Substitutions in a nanobody against a Gordonia asplenii DUF4189 protein

The target is a DUF4189 domain-containing protein from Gordonia asplenii.

Target sequence: MNLNIKRALTGGLLAMAASGAMLVPAQASAASNHWGAISYSPSTHAWGTAINFSSAGDARYVAKDKCGQSDCQVMTLNDNCGALVRNTSTNAFWWAYAPTRTAARAQAFEFAGWNPNTVLLTSTCVGD

Starting nanobody, numbered sequentially along the chain: EVQLVESGGGLVQAGGSLRLSCVASGIILRLRQIAWYRQPPGNERDWVATIEDEFTDYADSVKGRFTVSRDNAKNTLYLQMNSLEPEDTATYYCWDNQRQIWGQGTLVTVSS

The predicted pose of the binder on its target:
């Protein structure tokens, strides 16, 4: 599980998400769609993702539903990127989030010690 | 140097309640996704609940009966278990996936 990267982000979206979003307004959808999630089942290795949701709860629910298993666990994304890796020999998994896709992937592999049996299962960013 | 220490297990009647604690040292729980698992006698460890920042998630078998929470000042994770059933009998562990570290576990026995 990720540690310092989660802390580096303010954690939640500021309520006014997009105070300056933009111009064309009405479609506040872009301004309010800051949430995503990755879900993973350690017992089956199934996974699911969701991005661009206006609430963390909805993003988490959709990712968990796509993962589709009773032991699906969830990592939440808030205007950032996530990555999920698994060691194919031990089936241990790690995930991370970070402001960029490259950083999230690197952090997930770093948590896994860059073990050569570790593979990327998925990576996604809010805004994709 | 990272340690997770569970406590609060014991014998309880069906329908009763218990609160388990997991005290952490060497990590800051608020910054981690930490999970509760349980191992029924003779069985594998099963996921129970996870807390990540302000978000919680539960296995279907415990939803509505168990609540996970965290006291950041004490660096302690809690599992409040209500409406306990004999099937909840297990050794309960907290788990830090990032470091792949288990606590030593605390036994909960639910009698009928």
């Amino acid at each position: 599980m990720n540690l310092n990267i989660k802390r580096a982000l303010t954690g939640g979206l500021l309520a006014m998400a997009a105070s300056g979003a933009m111009l064309v307004p009405a479609q506040a959808s872009a301004a309010s769609n800051h949430w995503g999630a990755i879900s993973y089942s350690p017992s089956t290795h199934a996974w699911g993702t969701a991005i661009n949701f206006s609430s963390a709860g909805d993003a988490r629910y959709v990712a968990k539903d796509k993962c589709g298993q009773s032991d699906c666990q969830v990592m939440t994304l808030n205007d950032n990127c996530g990555a999920l890796v698994r060691n194919t020999s031990t089936n241990a998994f790690w995930w991370a989030y970070a402001p960029t896709r490259t950083a999230a992937r690197a952090q997930a592999f770093e948590f896994a010690g860059w073990n050569p049996n570790t593979v990327l299962l998925t990576s996604t960013c809010v805004g994709d | 140097e990272v340690q997770l220490v569970e406590s609060g297990g014991g014998l309880v009647q069906a329908g009763g309640s218990l609160r388990l604690s997991c005290v952490a040292s060497g990590i800051i729980l608020r910054l981690r996704q930490i999970a509760w698992y349980r191992q029924p006698p003779g069985n594998e460890r099963d996921w129970v609940a996870t807390i990540e920042d302000e978000f919680t998630d539960y296995a279907d078998s415990v939803k509505g009966r168990f609540t996970v929470s965290r006291d950041n000042a004490k660096n302690t994770l809690y599992l409040q278990m209500n409406s306990l059933e004999p099937e909840d009998t297990a050794t309960y562990y907290c788990w830090d996936n990032q470091r792949q570290i288990w606590g030593q576990g605390t036994l909960v026995t639910v009698s009928s």

Every structure and outcome here reflects how a prediction sees the interface, and none comes from a laboratory measurement.

We begin with p.Tyr58Gly, in the binder's CDR2, which is computed to be favorable. The tyrosine only grazes the target's Lys64, and the glycine does the same, so the contacts do not explain the gain. This mutant becomes the running best, and we carry Gly58 forward.

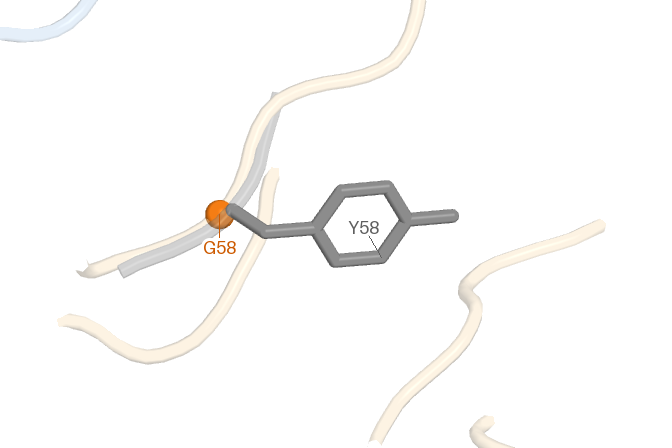
The p.Tyr58Gly site, with the old side chain in gray and the new residue in orange; target residues, blue in these close-ups, are too distant to appear here. Here and below, any dashes link polar atoms that lie close in one sampled model; a bond that most other predictions lack is treated as absent in the text.

Next comes p.Phe55Asp, also in CDR2, and it is computed to be strongly unfavorable. The phenylalanine rests against the target's Trp35, Ala56, Arg60 and Thr76, whereas with aspartate the binder cannot be placed reliably at all. You might expect an acid to suit the nearby arginine, but this patch probably prefers to be covered by a nonpolar side chain.

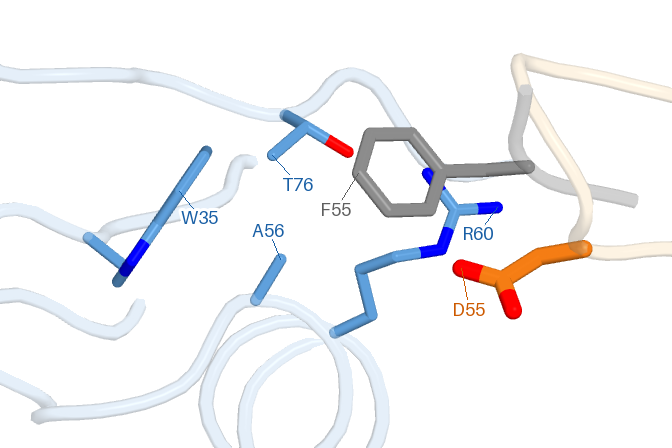
The p.Phe55Asp substitution beside target residues Trp35, Ala56, Arg60 and Thr76.

In the same loop, p.Glu52Met is computed to be favorable. The glutamate forms a salt bridge with the target's Arg60, lies against Met75 and Thr76, and hydrogen-bonds to both the side chain and backbone of Thr76. Methionine gives up those polar links and settles among the target's Met75, Trp95 and Tyr97, a plausible home for a flexible, hydrophobic side chain.

The neighbors adjust as well. The binder's Gln33 and Thr50 gain hydrogen bonds to target Gln73, and its Asp53 gains one to target Tyr97. Meanwhile, Gln33 loses its bond to the backbone of target Val74, and binder Asp57 stops packing against target Lys64. The benefit may come from this whole rearrangement. Met52 joins Gly58 in the running best.

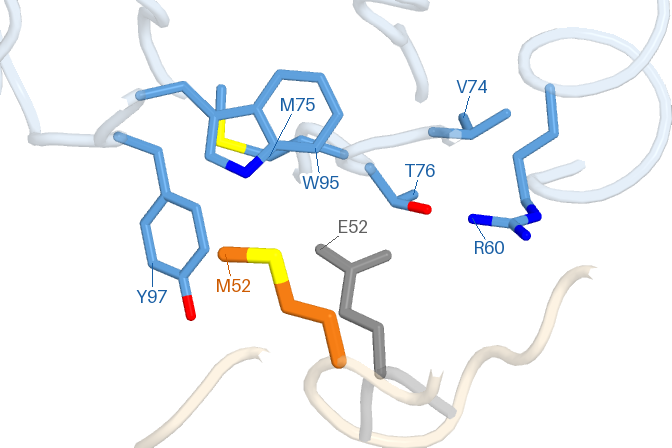
The p.Glu52Met substitution among target residues Arg60, Met75, Thr76, Trp95 and Tyr97.

Now we change three positions at once, p.Asp53Met/p.Gln98Asn/p.Gln100Glu, and the result is computed to be very unfavorable. In the running best, Asp53 hydrogen-bonds to target Tyr97. Over in CDR3, Gln98 bonds through its backbone to target Trp94 and leans on target Phe111, while Gln100 lies against that same tryptophan. The mutant has no dependable predicted arrangement, and we cannot say which substitution is responsible.

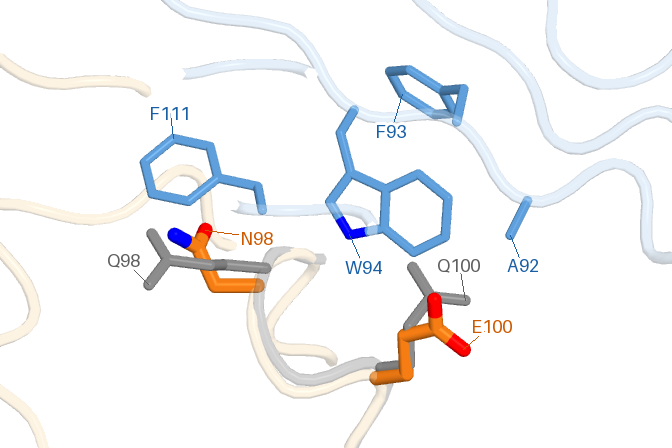
The p.Gln98Asn and p.Gln100Glu substitutions, overlaid on the earlier pose, with target residues Ala92, Phe93, Trp94 and Phe111.

The CDR2 combination p.Met52Asp/p.Phe55Val/p.Asp57Asn is computed to be sharply unfavorable. It puts a charge in Met52's hydrophobic setting and shrinks the side chain at 55. It also neutralizes Asp57, which forms salt bridges with the target's helical Arg60 and Lys64 and a hydrogen bond to the backbone of target Val74. No trustworthy complex emerges, and any of these changes could contribute.

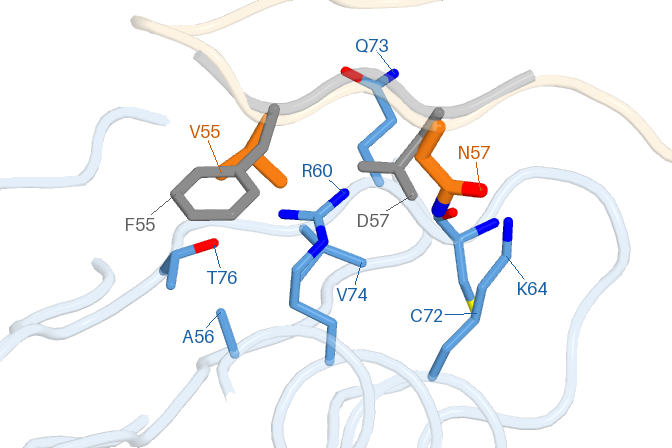
The p.Phe55Val and p.Asp57Asn substitutions, laid onto the earlier pose, near target residues Ala56, Arg60, Lys64, Val74 and Thr76.

With p.Ala59Gly, the change is computed to be unfavorable. This CDR2 position only brushes Ser70, in a loop of the target, both before and after. Glycine might loosen the backbone next to Gly58, but the contacts themselves offer no explanation. The running best keeps its alanine.

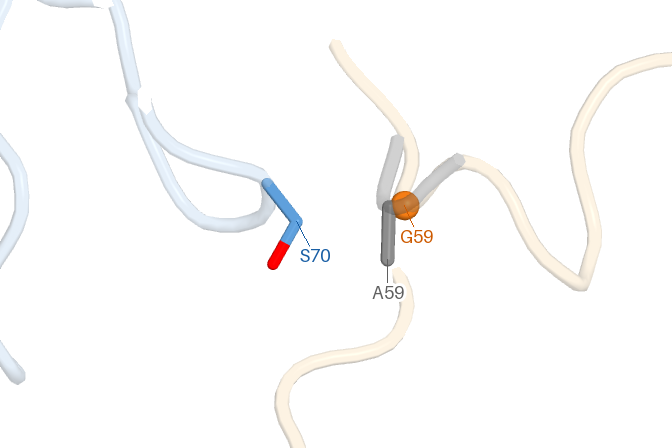
The p.Ala59Gly substitution next to target Ser70.

Moving to CDR3, p.Asn97Ser is computed to be highly unfavorable. The asparagine sits against Phe93, in a strand of the target, and hydrogen-bonds to its backbone. With serine, the binder's placement becomes uncertain. Serine can form hydrogen bonds too, but it may be too short to reproduce the amide's geometry.

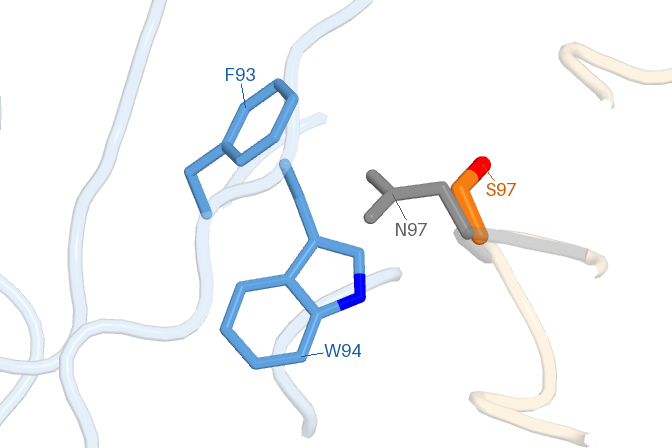
The p.Asn97Ser substitution, superimposed on the earlier pose, with target Phe93 and Trp94.

Back in CDR2, p.Phe55Leu is computed to be roughly neutral. The binder shifts, and leucine meets the target's Tyr97 instead of the patch that phenylalanine covers. The binder's Gln33 exchanges its contacts with target Gln73 and Trp95 for a bond to the backbone of Phe93, while binder Trp47 and Met52 pick up target Val74 and Phe111, respectively. The gains seem to offset the losses, and Phe55 stays in the running best.

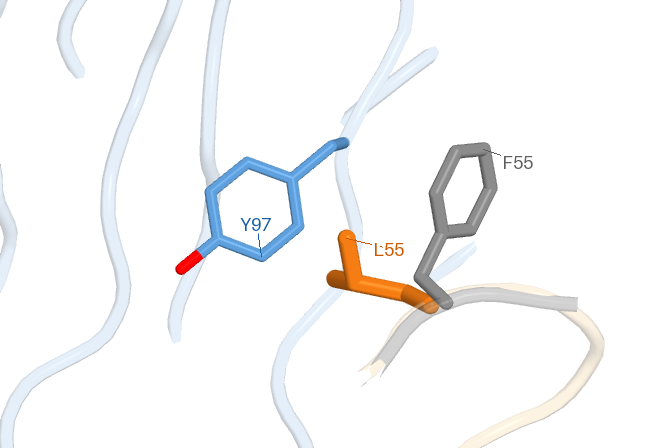
The p.Phe55Leu substitution beside target Tyr97, with the earlier binder laid onto the new pose.

The mutant p.Thr50Asn is computed to be unfavorable by a wide margin. Threonine at this CDR2 position hydrogen-bonds to the target's Gln73, whereas asparagine, in a shifted complex, lies against the target's Trp95 and Phe111. The binder's Asp53 loses its bond to target Tyr97, and its Phe55 leaves target Ala56 and Thr76. Simply being polar is apparently not enough at position 50.

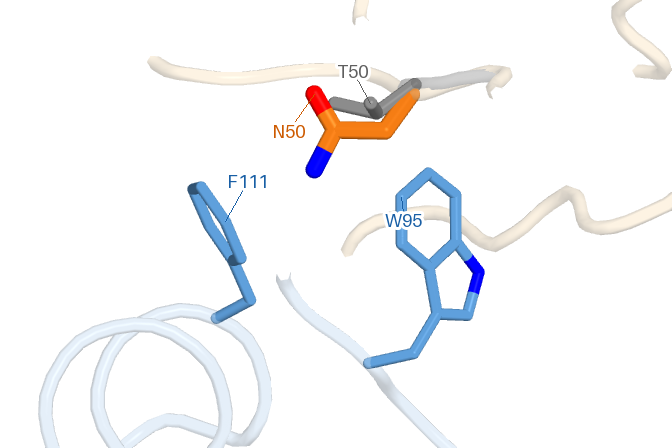
The p.Thr50Asn substitution with target Trp95 and Phe111, the earlier binder overlaid on the new pose.

Consider now p.Phe55Glu, which is computed to be strongly unfavorable. In place of the ring's broad packing, glutamate makes a salt bridge to the target's Arg60, touches Met75 and Thr76, and hydrogen-bonds to the latter. The binder's Asp60 even gains a salt bridge to target Lys64. Against that, binder Gln33, Trp47 and Thr56 lose contacts with target Gln73, Asp71 and Arg60, respectively. New charge pairs do not seem to repay the loss of nonpolar cover and of these surrounding contacts.

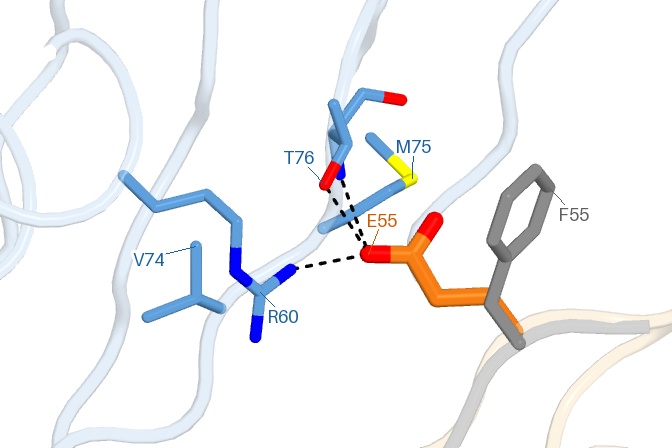
The p.Phe55Glu substitution near target Arg60, Val74, Met75 and Thr76, with the earlier binder fitted onto the new pose.

Taken together, p.Asp53Tyr/p.Asp57Leu/p.Gln100Glu is computed to be very unfavorable. It removes the carboxylate that bonds to target Tyr97 and the one that pairs with target Arg60 and Lys64, and it adds a charge beside target Trp94. The prediction cannot settle on a complex, and the individual effects remain unresolved.

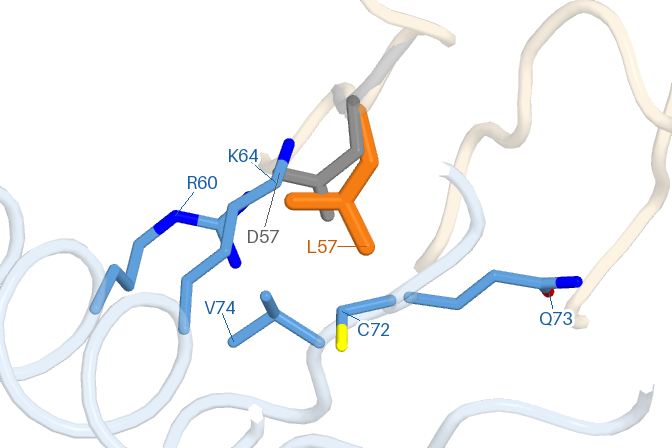
The p.Asp57Leu substitution, placed on the earlier pose, with target Arg60, Lys64, Cys72, Gln73 and Val74.

For p.Gln98Met, in CDR3, the effect is computed to be heavily unfavorable. Methionine keeps both the backbone hydrogen bond to target Trp94 and the packing against target Phe111, so the contacts leave this large drop unexplained. We keep the glutamine.

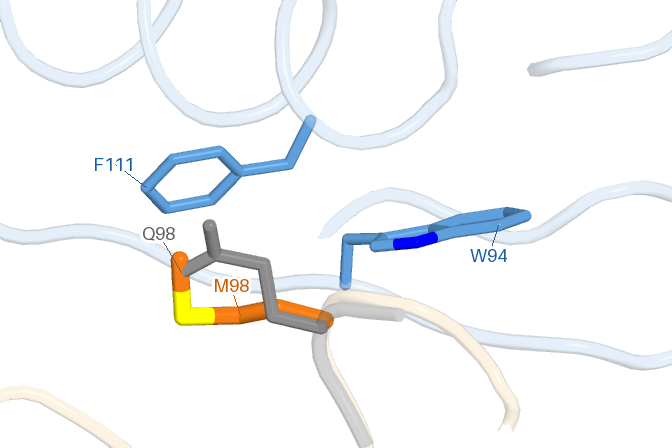
The p.Gln98Met substitution alongside target Trp94 and Phe111.

Next is p.Thr50Val, and it is computed to be severely unfavorable. Valine has nearly the shape of threonine but lacks the hydroxyl that bonds to target Gln73, and the mutant has no credible docking position. Together with the asparagine result, this suggests that position 50 needs a hydrogen-bonding group at just the reach threonine provides.

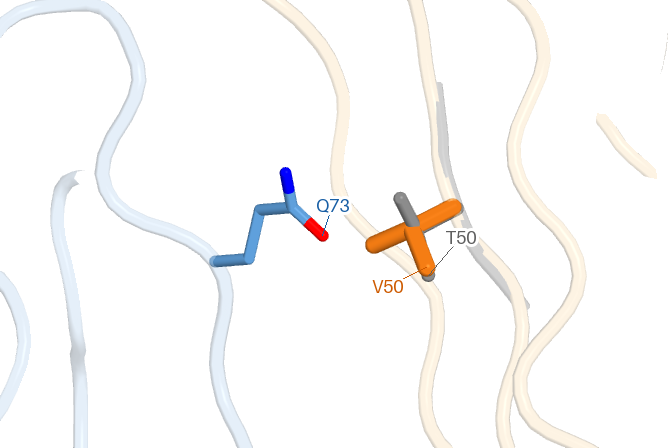
The p.Thr50Val substitution, overlaid on the earlier pose, beside target Gln73.

The triple mutant p.Met52Asp/p.Gly58Tyr/p.Asn97Gln is computed to be strongly unfavorable. Asp52 trades methionine's hydrophobic contacts for hydrogen bonds to target Thr76, while position 58 still only grazes target Lys64. Gln97 loses asparagine's hold on target Phe93 and merely skims Trp94 and Trp95. The bonds from binder Gln33, Thr50 and Asp53 that arrived with Met52 also disappear. That fits a role for methionine in organizing its neighbors, although this mutant does not isolate it.

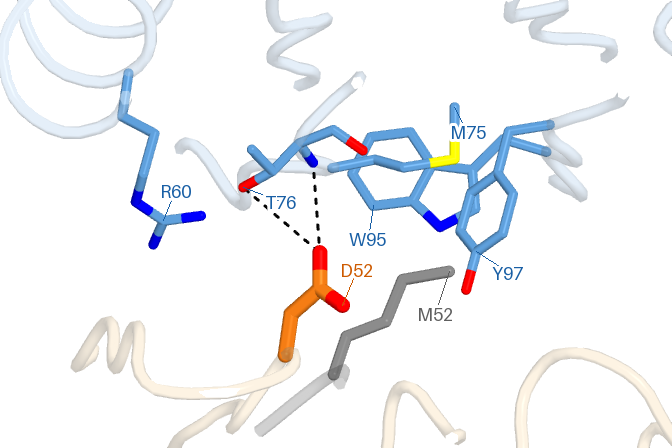
The p.Met52Asp substitution among target Arg60, Met75, Thr76, Trp95 and Tyr97.

On its own, p.Asp57Tyr is computed to be highly unfavorable. The aspartate pairs with the target's Arg60 and Lys64 and bonds to the backbone of Val74, and with tyrosine no reliable complex is predicted. A compact acid probably suits this basic patch, though we cannot separate the lost charge from the added bulk.

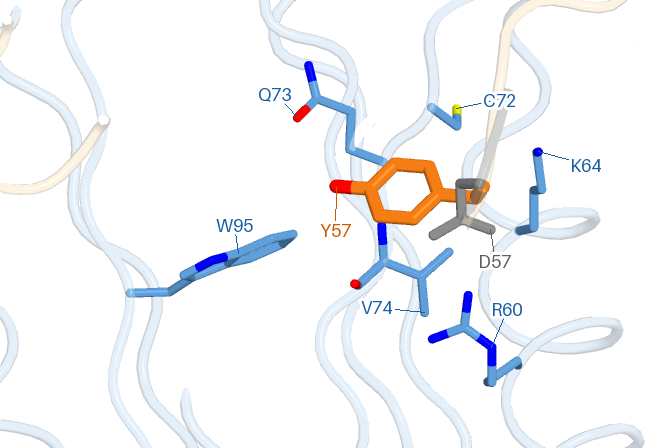
The p.Asp57Tyr substitution, set on the earlier pose, with target residues including Arg60, Lys64, Val74 and Trp95.

Turning to p.Asn97Asp, we have a substitution that is computed to be sharply unfavorable. The binder adopts a different orientation, in which residue 97 leaves target Phe93, rests on Met75, and makes hydrogen bonds to the Thr76 backbone and, through its own backbone, to Trp95. Aspartate matches asparagine in size but is charged and lacks the amide's hydrogen-bond donor. Set beside serine, this suggests that both length and chemistry matter here.

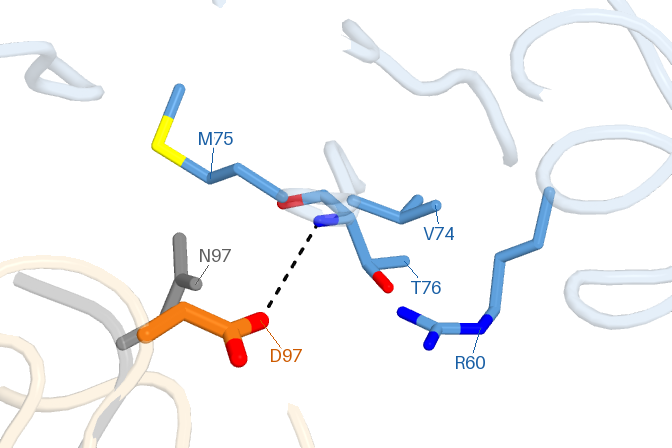
The p.Asn97Asp substitution near target Arg60, Val74, Met75 and Thr76, with the earlier binder laid onto the new pose.

The combination p.Arg30Ile/p.Gly58Tyr/p.Ala59Gly is computed to be favorable. Position 30, in CDR1, has no persistent target contact as either residue. Tyr58 grazes target Lys64 as glycine does, and Gly59 loses alanine's faint touch on target Ser70. The contacts do not account for the gain. Although Tyr58 and Gly59 each fare worse in the earlier single comparisons, we cannot simply credit Ile30, since neighboring substitutions may behave differently together. All three are carried forward.

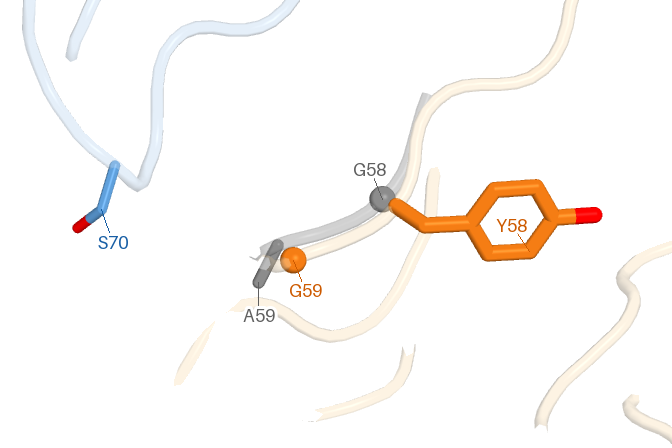
The p.Gly58Tyr and p.Ala59Gly substitutions with target Ser70.

That mutant is the overall best. With Tyr58 restored, it differs from the start by p.Arg30Ile/p.Glu52Met/p.Ala59Gly. It is computed to be far more favorable than the starting nanobody, and its interface is predicted with confidence.

Final sequence: EVQLVESGGGLVQAGGSLRLSCVASGIILILRQIAWYRQPPGNERDWVATIMDEFTDYGDSVKGRFTVSRDNAKNTLYLQMNSLEPEDTATYYCWDNQRQIWGQGTLVTVSS

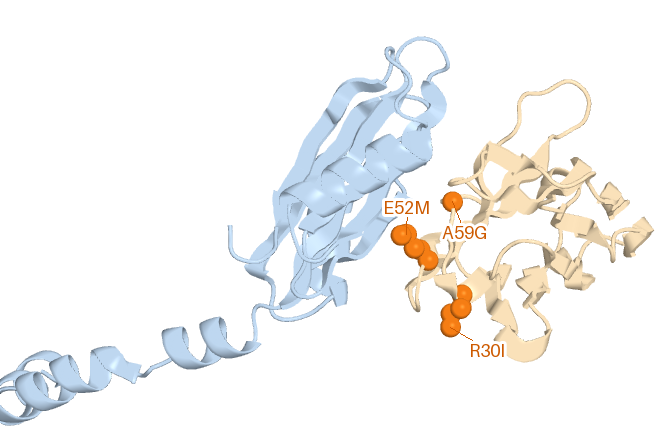
The whole final complex, with the target in pale blue, the binder in pale orange and the side chains that differ from the start as orange spheres.

So what does this target want from a binder? In CDR2, the predictions favor a flexible hydrophobic residue, Met52, against the target's Met75, Trp95 and Tyr97. They favor a large nonpolar residue at 55, where phenylalanine covers target Ala56, Arg60 and Thr76 and leucine does about as well in a shifted pose. They also favor a small acid, Asp57, facing target Arg60, and the hydroxyl of Thr50 directed at target Gln73.

In CDR3, they favor neutral amides, with Asn97 at the backbone of target Phe93 and Gln98 beside target Trp94 and Phe111. The binder's Gln33, Tyr37 and Trp47 also gather around target Gln73, and its Asp53 and Gln100 meet target Tyr97 and Trp94, though none of these is tested alone.

The predictions argue against acids at binder positions 52, 55 and 97, tyrosine at 57, methionine at 98, and even conservative-looking replacements of Thr50 or Asn97. On this surface, they favor keeping the nonpolar patches covered over trading that cover for another salt bridge.